The target is a HEAT repeat domain-containing protein from Pseudomonadota, possibly a single domain of it: MSTLGEILDQLHDRAQVYQILAESGDLVLMSRLDQIAVETEADVREIALGAVRAFTASADAEAWVRLIGRIQDSQSPAGACLGEMITWSMKQ

The starting binder is a 119-residue nanobody (VHH): QVQLVESGGGLVQAGGSLRLSCAASGSIGFFNLMGWYRQAPGKQRELVATITESGSTKYADSVKGRFTISRDNAKNTVYLQMNSLKPEDTAVYYCRHVAVTLPGVNTYWGQGTQVTVSS

Predicted structure:
């Protein structure tokens, strides 16, 4: 049920990023974000917002269809959405 | 492959200014940390300045107030404006990009550009 706008409104600090991903159970991605934050000297919130911006600026129709499918299949739509956008951005 | 090309080094009198540029070619991922390091003869390479994707900056104490790091994301380029240069700033300056790519985080270094500050 969460929309992209709701995710962006909720990303006030790193705790919110972790909370959203933890609700979806994506502990591997949370661990990777910790490593990225250390290596890039950036807050996890900055990285998550960067991934959302990259997705919205550059993702093609196939990527958007895949995102929608992941959200529909999940009990945690916000986590699925954020997780997919970060994962997509890492592959680019 | 990412390639980093520095430019802007040279010889300058103490008190003068130089502007270094470092352009990246190729894919650098969706998020990166850009920075400048320097190495004087007989010394270890040391941090000069970094700038995050969102624009947050960090400076070595020895250059605060004199050097300014900036970036142009559209050109994948990082700059270092060096004012009030001192002989102690003489070194080879290297740019560094830390980029998020698959499968993880990659670090890229430039070849270096010489900065010489004479008395």
């Amino acid at each position: 049920m969460s929309t992209l706008g709701e995710i962006l409104d909720q990303l006030h600090d790193r705790a919110q990023v972790y909370q959203i991903l933890a609700e979806s159970g994506d502990l591997v991605l949370m661990s990777r974000l910790d490593q990225i934050a250390v290596e890039t000297e950036a807050d996890v919130r900055e990285i998550a917002l960067g991934a959302v911006r990259a997705f919205t600026a550059s993702a093609d129709a196939e990527a958007w269809v895949r995102l929608i499918g992941r959200i529909q299949d999940s009990q945690s739509p916000a986590g699925a959405c954020l997780g997919e956008m970060i994962t997509w951005s890492m592959k680019q | 492959q990412v390639q980093l090309v520095e430019s802007g080094g040279g010889l300058v009198q103490a008190g003068g200014s130089l502007r270094l540029s470092c352009a990246a070619s190729g894919s650098i991922g969706f998020f990166n940390l850009m920075g400048w390091y320097r190495q004087a003869p007989g010394k270890q390479r040391e941090l000069v300045a970094t700038i995050t994707e969102s624009g947050s900056t960090k400076y070595a104490d020895s250059v605060k107030g004199r050097f300014t790091i900036s970036r142009d994301n559209a050109k994948n380029t990082v700059y270092l404006q060096m004012n009030s240069l001192k002989p102690e700033d003489t070194a080879v300056y290297y740019c560094r990009h830390v980029a998020v790519t698959l499968p993880g985080v990659n670090t890229y270094w430039g070849q270096g550009t010489q900065v010489t500050v004479s008395s």

Residues are numbered sequentially along each chain, not by an antibody scheme. The site is mostly helical. It includes the target's nonpolar Ile36, Ile47, Ala51 and Met90, acidic Glu39 and Glu46, and basic Arg14, Arg53 and Lys91, along with loop residues Glu41, Ala42 and Gln92. All structures and binding changes described here are computed, and none has been measured. The starting nanobody, which has no reliable modelled pose, serves as the current lead until a variant surpasses it.

## Step 1: Phe30Trp

Phe30Trp, in CDR1, is predicted to impair binding. Tryptophan offers a larger ring and a hydrogen-bond donor, but neither version docks convincingly, so contacts cannot explain the difference.

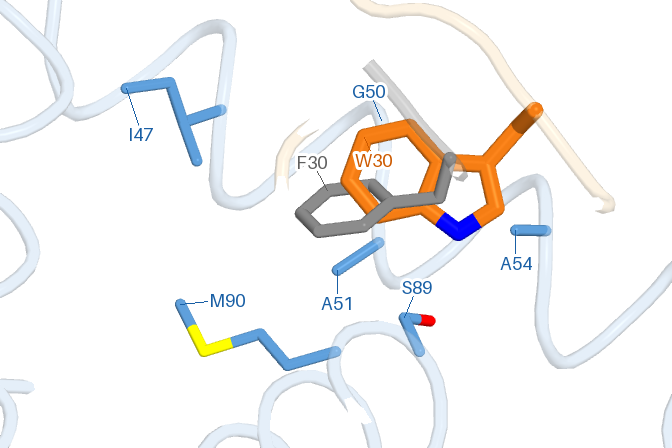
Phe30Trp near the target's Ile47, Ala51 and Met90, with the old side chain gray, the new one orange and target residues blue. Here and below, any dashes link polar atoms that lie close in one sampled model; the text goes by what most predictions agree on, which may be fewer bonds.

## Step 2: Phe30Pro + Leu33Gly + Val100Pro + Gly104Asp

With Phe30Pro + Leu33Gly + Val100Pro + Gly104Asp, predicted binding is weaker. The edits remove nonpolar bulk from CDR1 and alter backbone flexibility there and in CDR3. The pose remains unresolved, leaving the cause unknown.

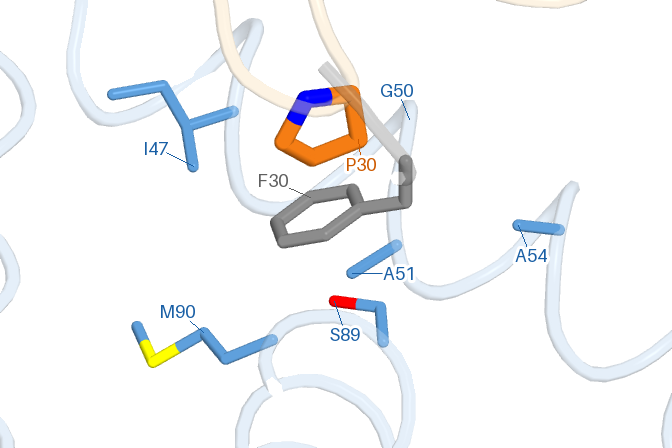
Phe30Pro near the target's Ile47, Gly50 and Met90.

## Step 3: Lys58His

The Lys58His variant is predicted to bind worse. A long, positive CDR2 side chain becomes a shorter, mostly neutral ring, but there is no dependable interface against which to interpret this.

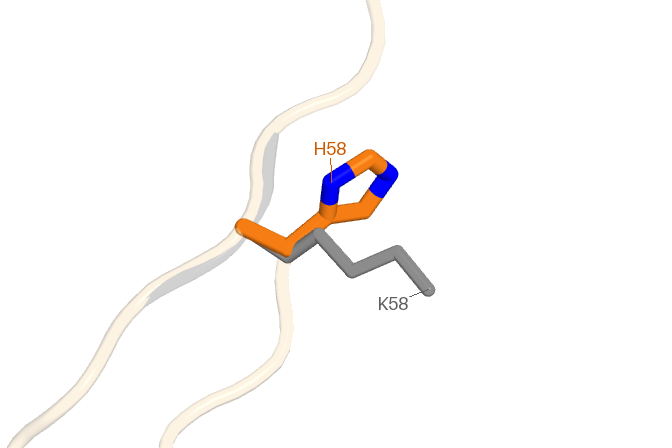
Lys58His, with the old binder laid onto the new pose and no target residue close enough to draw.

## Step 4: Leu102Arg

Leu102Arg, in CDR3, is predicted to improve binding and enters the current lead. A defined pose emerges, with Arg102 against the target's Lys91. Both are positive, so the contact presumably uses their hydrocarbon portions, and it does not fully explain the gain. In this pose the binder's Phe30 rests on a largely nonpolar patch formed by the target's Ile47, Gly50, Ala51, Ser89 and Met90.

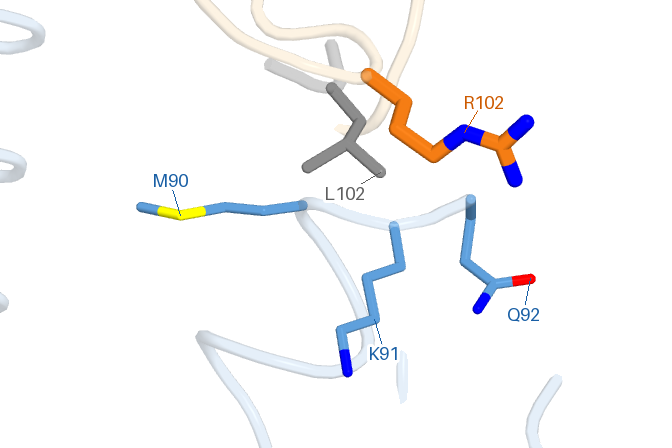
Leu102Arg beside the target's Met90, Lys91 and Gln92.

## Step 5: Phe30Leu + Thr50Asn + Arg102Trp

Predicted binding is much weaker with Phe30Leu + Thr50Asn + Arg102Trp. The variant gives up both the ring on the nonpolar patch and the arginine beside the target's Lys91, and no longer docks reliably. Either loss could matter, whereas the binder's Thr50 only grazed the target's Glu41.

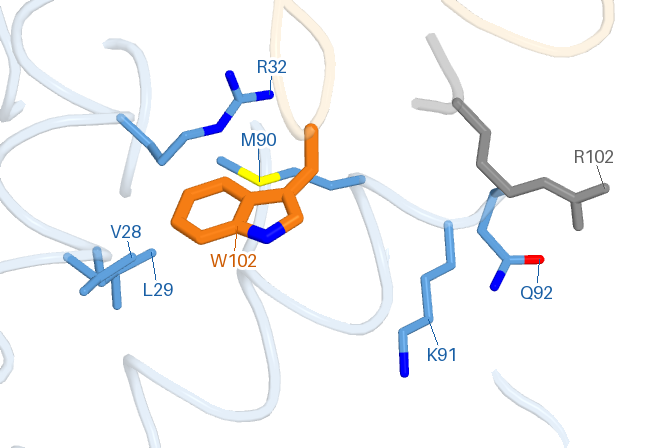
Arg102Trp laid onto the earlier design's pose, near the target's Arg32, Met90 and Lys91.

## Step 6: Leu33Met + Val100Leu + Pro103His + Gly104Leu

Leu33Met + Val100Leu + Pro103His + Gly104Leu is predicted to destabilize the complex severely. In the current lead, Leu33 lies against the target's Thr40 and Glu41, Val100 meets its Ile36, and Pro103 and Gly104 skim its Arg32. Longer or bulkier replacements may crowd these surfaces or reshape CDR3, but the pose becomes too uncertain to tell.

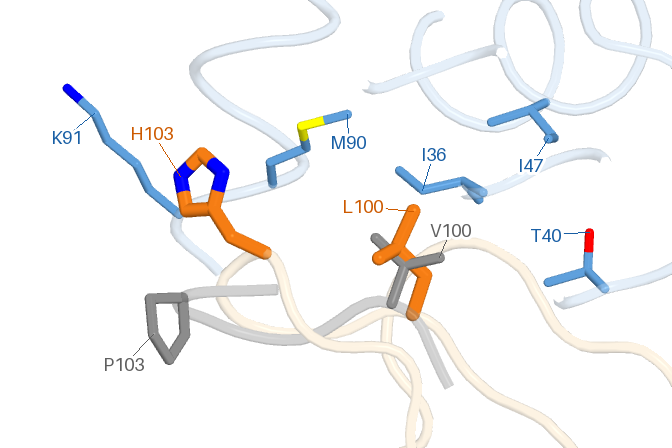
Pro103His and Val100Leu near the target's Ile36, Thr40 and Met90.

## Step 7: Phe31Tyr + Leu33Gln + Thr50Asn + Lys58Asn

The combination Phe31Tyr + Leu33Gln + Thr50Asn + Lys58Asn is predicted to bind far worse. The binder's Phe31 was nestled against the target's Thr40, Ala42, Glu46 and Ile47, and Lys58 formed a salt bridge with the target's Glu41. Adding polar groups at packing positions while removing that charge pair may explain why no clear pose survives.

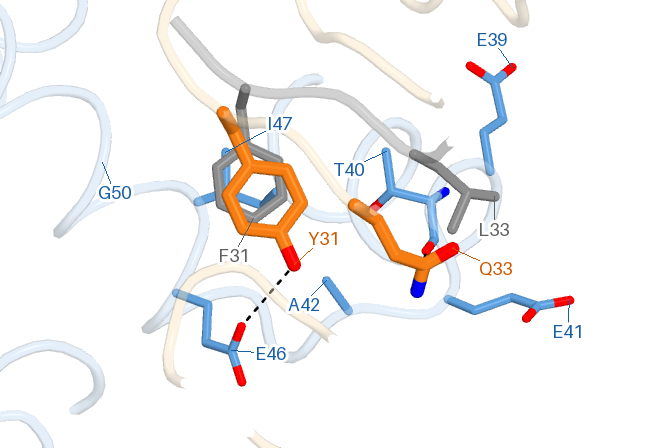
Phe31Tyr and Leu33Gln near the target's Thr40, Glu41, Ala42 and Ile47.

## Step 8: Ile28Ser + Phe30Trp + Thr101Ser

With Ile28Ser + Phe30Trp + Thr101Ser, predicted binding is much stronger, and all three edits join the current lead. Trp30 keeps the phenylalanine's contacts, reaches the target's Ile36 and hydrogen-bonds to the backbone of its Ser89. Binder position 28 makes no lasting contact, and 101 stays marginal.

Elsewhere, the binder's Tyr37 gains a hydrogen bond to the target's Glu41 and Thr52 meets its Glu46. The binder's Leu33 shifts from the target's Thr40 and Glu41 to Ala42, and Phe31 also leaves Thr40. Trp30 is a plausible contributor but is not isolated here. Since it was unfavorable in step 1, its value seems to depend on the surrounding sequence.

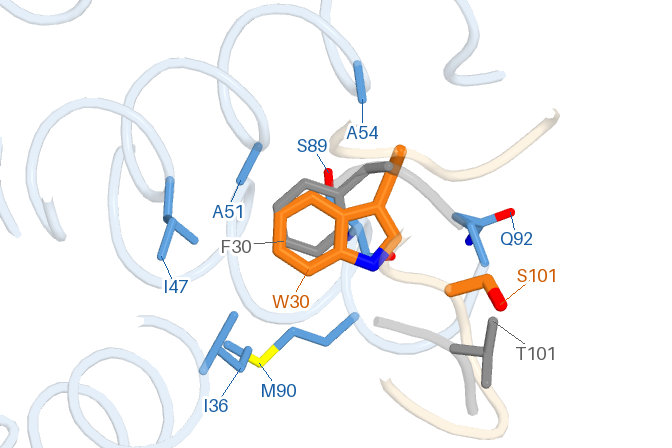
Phe30Trp and Thr101Ser with the target's Ile36, Ile47, Ser89, Met90 and Gln92.

## Step 9: Trp30Leu + Ser101Thr + Val105Ile

Trp30Leu + Ser101Thr + Val105Ile is predicted to impair binding greatly, and the pose becomes unreliable. Leucine has neither the indole's breadth nor its donor for the target's Ser89. Enlarging the binder's Val105, which sat against the target's Glu39 and Thr40, could add to the cost.

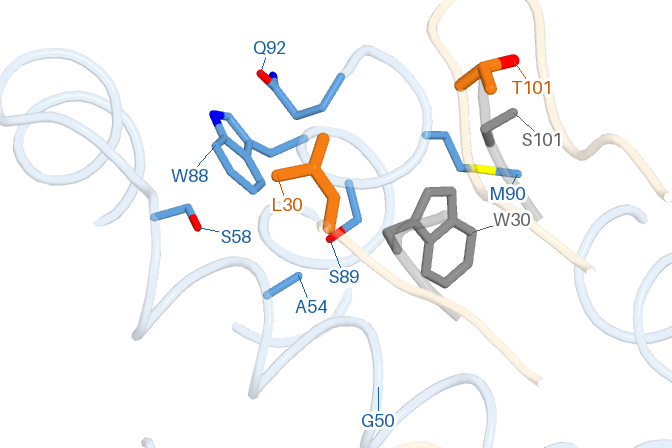
Trp30Leu and Ser101Thr near the target's Gly50, Ser89, Met90 and Gln92.

## Step 10: Phe31Leu + Ser56Gly + Val98Lys

Predicted binding is far weaker after Phe31Leu + Ser56Gly + Val98Lys. Leu31 retains the target's Ile47 but loses Ala42 and Glu46, and Gly56 lacks the hydroxyl that bonded to Glu46. Lys98 moves from the target's Thr40 to Glu39, bonding to its backbone. That gain apparently cannot offset the losses, which include hydrogen bonds from the binder's Ser54 to the target's Arg53 and from Arg96 to the Thr40 backbone.

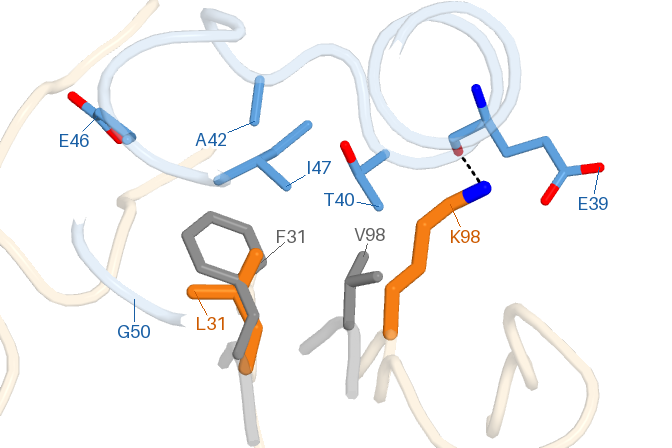
Phe31Leu and Val98Lys with the target's Glu39, Thr40, Glu46 and Ile47.

## Step 11: Leu33Ile + Val98Ala + Ala99Ser + Pro103Leu

Leu33Ile + Val98Ala + Ala99Ser + Pro103Leu is predicted to stabilize the complex, and this variant becomes the current lead. Ile33 still meets the target's Ala42 and Ala98 its Thr40, while binder positions 99 and 103 have no persistent partner. Trp30 trades the target's Ile36 for Gln92. Such modest changes do not explain the gain, although they suggest that a methyl group suffices at 98.

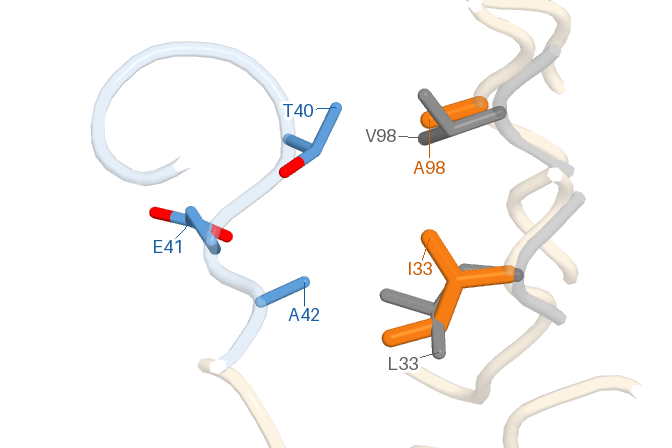
Leu33Ile and Val98Ala beside the target's Thr40, Glu41 and Ala42.

## Step 12: Phe31Val + Thr52Ser + Ser54Ala + Arg96Lys

The Phe31Val + Thr52Ser + Ser54Ala + Arg96Lys variant is predicted to bind much worse. Val31, like leucine before it, reaches only the target's Ile47. Ser52 gains a hydrogen bond to the target's Glu46 as Ala54 loses one. Lys96 preserves the salt bridge to the target's Glu41 but loses arginine's packing on Thr40 and its bonds to the Glu39 and Thr40 backbone. Charge alone thus fails to reproduce arginine's contacts, though the penalty may be shared among the edits.

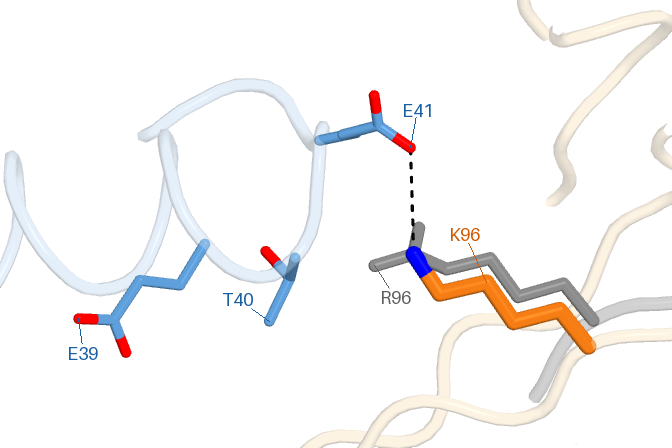
Arg96Lys beside the target's Glu39, Thr40 and Glu41.

## Step 13: Phe31His + Ser56Lys + Arg96Phe

Phe31His + Ser56Lys + Arg96Phe is predicted to weaken binding sharply, leaving no trustworthy pose. His31 brings polarity to a packing position, and Phe96 cannot pair with the target's Glu41. Lys56 replaces a serine that hydrogen-bonded to the target's Arg14 and Glu46, and might be repelled by that arginine.

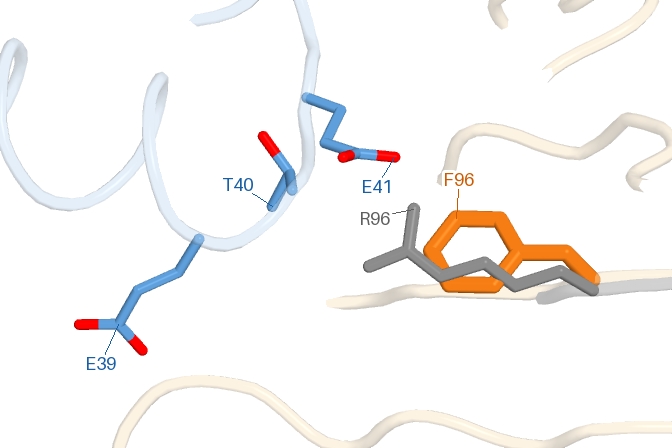
Arg96Phe laid onto the earlier design's pose, near the target's Glu39, Thr40 and Glu41.

## Step 14: Trp30Tyr

Trp30Tyr alone makes predicted binding much weaker. Tyrosine still covers most of the nonpolar patch, but loses the target's Gln92 and the hydrogen bond to its Ser89 backbone. This single edit shows that the current lead relies on tryptophan, probably for both its shape and the placement of its ring NH.

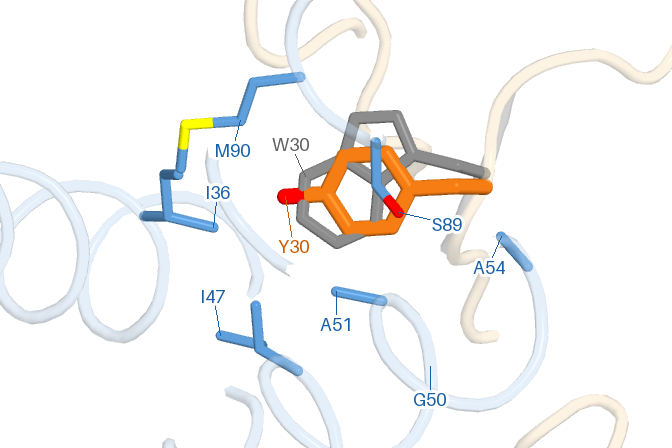
Trp30Tyr among the target's Ile47, Ala51, Ser89 and Met90.

## Step 15: Trp30Phe + Thr52Ile + Ser54Lys

Trp30Phe + Thr52Ile + Ser54Lys is predicted to impair binding. Phe30 loses the target's Gly50 and Gln92 along with the Ser89 bond. Ile52 stays against the target's Glu46, but Lys54 exchanges a hydrogen bond there for contact with the like-charged Arg53. The contacts do not reveal why this costs less than tyrosine alone.

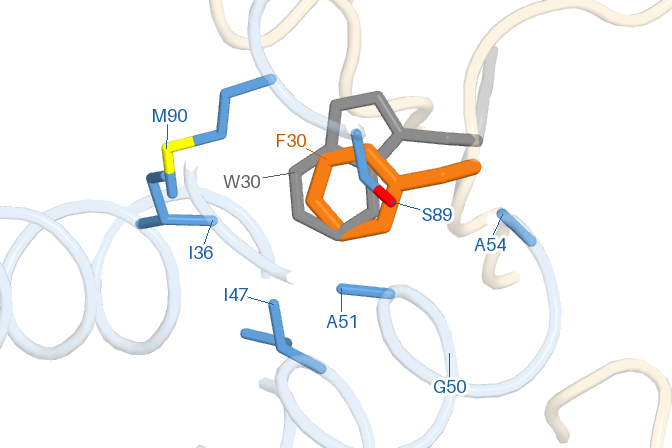
Trp30Phe among the target's Ile47, Ala51, Ser89 and Met90.

## Step 16: Trp30Val + Ser54Asp + Ser56Asn

With Trp30Val + Ser54Asp + Ser56Asn, the nanobody is predicted to bind far worse. Val30 touches only the target's Ser89, and the binder's Phe31 shifts from the target's Ala42 and Glu46 toward Ala51. Asn56 keeps the bond to the target's Glu46 but not to Arg14. Asp54 gains a salt bridge with the target's Arg53, and Arg102 a backbone bond with its Met90, yet these seem poor compensation for the vacated patch.

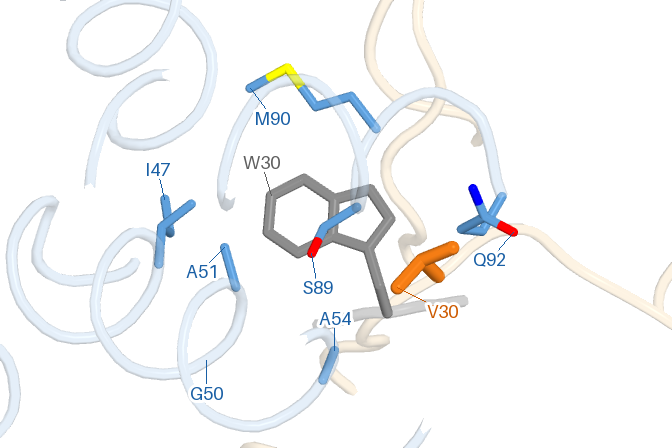
Trp30Val near the target's Ile47, Ala51, Ser89 and Met90.

## Step 17: Thr52Val + Ser54Asn + Arg96Glu + Arg102Ser

Thr52Val + Ser54Asn + Arg96Glu + Arg102Ser is predicted to destabilize the complex greatly, and no dependable pose remains. Glu96 would put a negative charge beside the target's Glu39 and Glu41, making repulsion plausible. The other edits alter the residues facing the target's Glu46 and shorten the side chain that reached its Lys91 and Gln92.

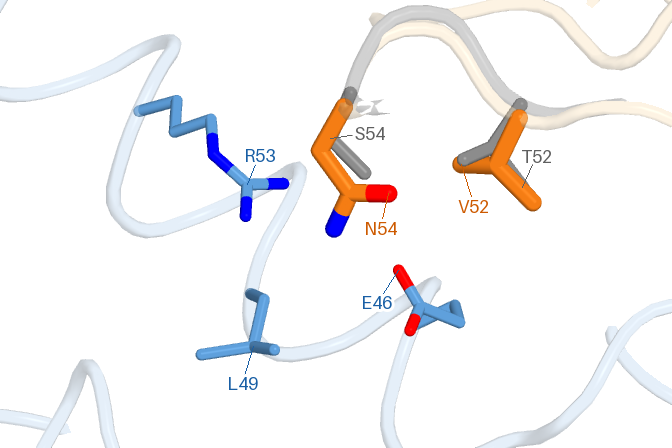
Ser54Asn and Thr52Val laid onto the earlier design's pose, near the target's Glu46, Leu49 and Arg53.

## Step 18: Ile33Arg + Ser54Phe + Arg96Tyr + Ser101Ile

Predicted binding is weaker with Ile33Arg + Ser54Phe + Arg96Tyr + Ser101Ile. Tyr96 and Ile101 make no stable contact, but Arg33 assumes much of Arg96's role, pairing with the target's Glu41 and bonding to the Thr40 and Glu41 backbone. Phe54 spreads over the target's Glu46, Leu49 and Gly50, and the binder's Glu53 pairs with the target's Arg53. These gains may cushion the loss, but Trp30 meanwhile gives up its bond to the target's Ser89.

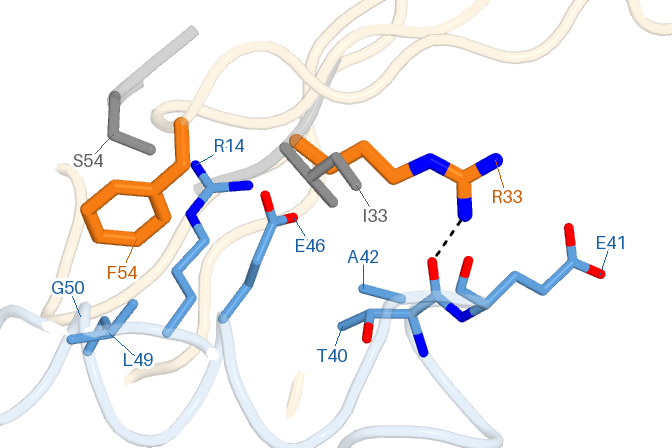
Ser54Phe and Ile33Arg with the target's Thr40, Glu41, Glu46 and Leu49.

## Step 19: Arg96Leu

Arg96Leu is predicted to impair binding. Leucine can form neither the salt bridge nor the side-chain hydrogen bonds, and loses steady contact with the target's Glu39, Thr40 and Glu41. The binder's Tyr37 also stops packing against Glu41, Ala98 leaves the target's Thr40, and Ser56 loses its bond to the target's Glu46. Arg96 therefore appears to steady other contacts as well as making its own.

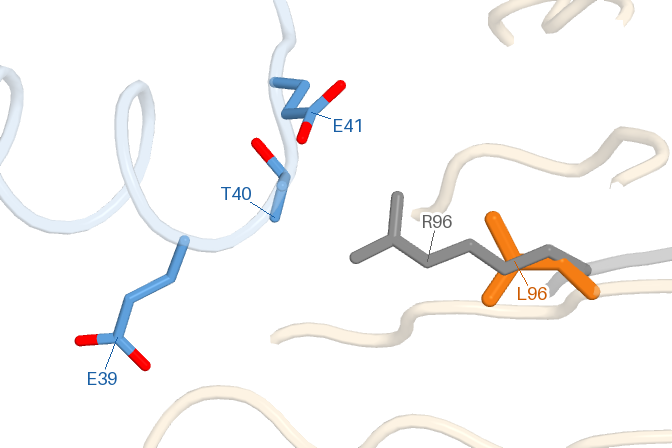
Arg96Leu beside the target's Glu39, Thr40 and Glu41.

## The resulting design

The best design is the lead from step 11, carrying Ile28Ser + Phe30Trp + Leu33Ile + Val98Ala + Ala99Ser + Thr101Ser + Leu102Arg + Pro103Leu. It has a well-defined modelled interface and is predicted to bind far better than the starting nanobody.

Its sequence is: QVQLVESGGGLVQAGGSLRLSCAASGSSGWFNIMGWYRQAPGKQRELVATITESGSTKYADSVKGRFTISRDNAKNTVYLQMNSLKPEDTAVYYCRHASVSRLGVNTYWGQGTQVTVSS

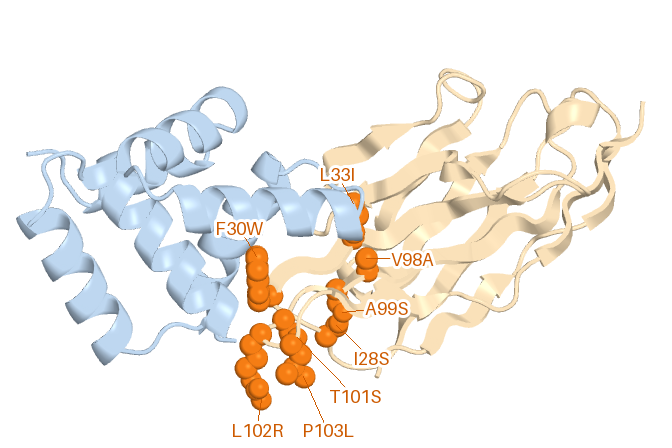
The final complex, with the target pale blue, the binder pale orange and side chains that differ from the start as orange spheres.

## What the target wants from a binder

The predictions favor tryptophan at binder position 30, covering the target's patch around Ile47, Ala51 and Met90 while bonding to the Ser89 backbone. They favor arginine at 96, which pairs with the target's Glu41 and bonds to the backbone of Glu39 and Thr40, with framework Tyr37 also engaging Glu41. Arginine is preferred over leucine at 102, beside the target's Lys91 and Gln92. Single edits support these choices at 30, 96 and 102.

The remaining preferences rest on combined edits and modelled contacts. Phenylalanine suits binder position 31, spanning the target's Ala42, Glu46 and Ile47. Small hydroxyl-bearing residues at 52, 54 and 56 suit the target's Glu46, and compact nonpolar residues at 33, 98, 100 and 105 fit the stretch from its Ile36 to Ala42.

The predictions argue against shrinking the rings at binder positions 30 and 31, making 31 more polar, or replacing Arg96, even with lysine. New salt bridges elsewhere do not restore predicted binding in the variants that give up these central contacts.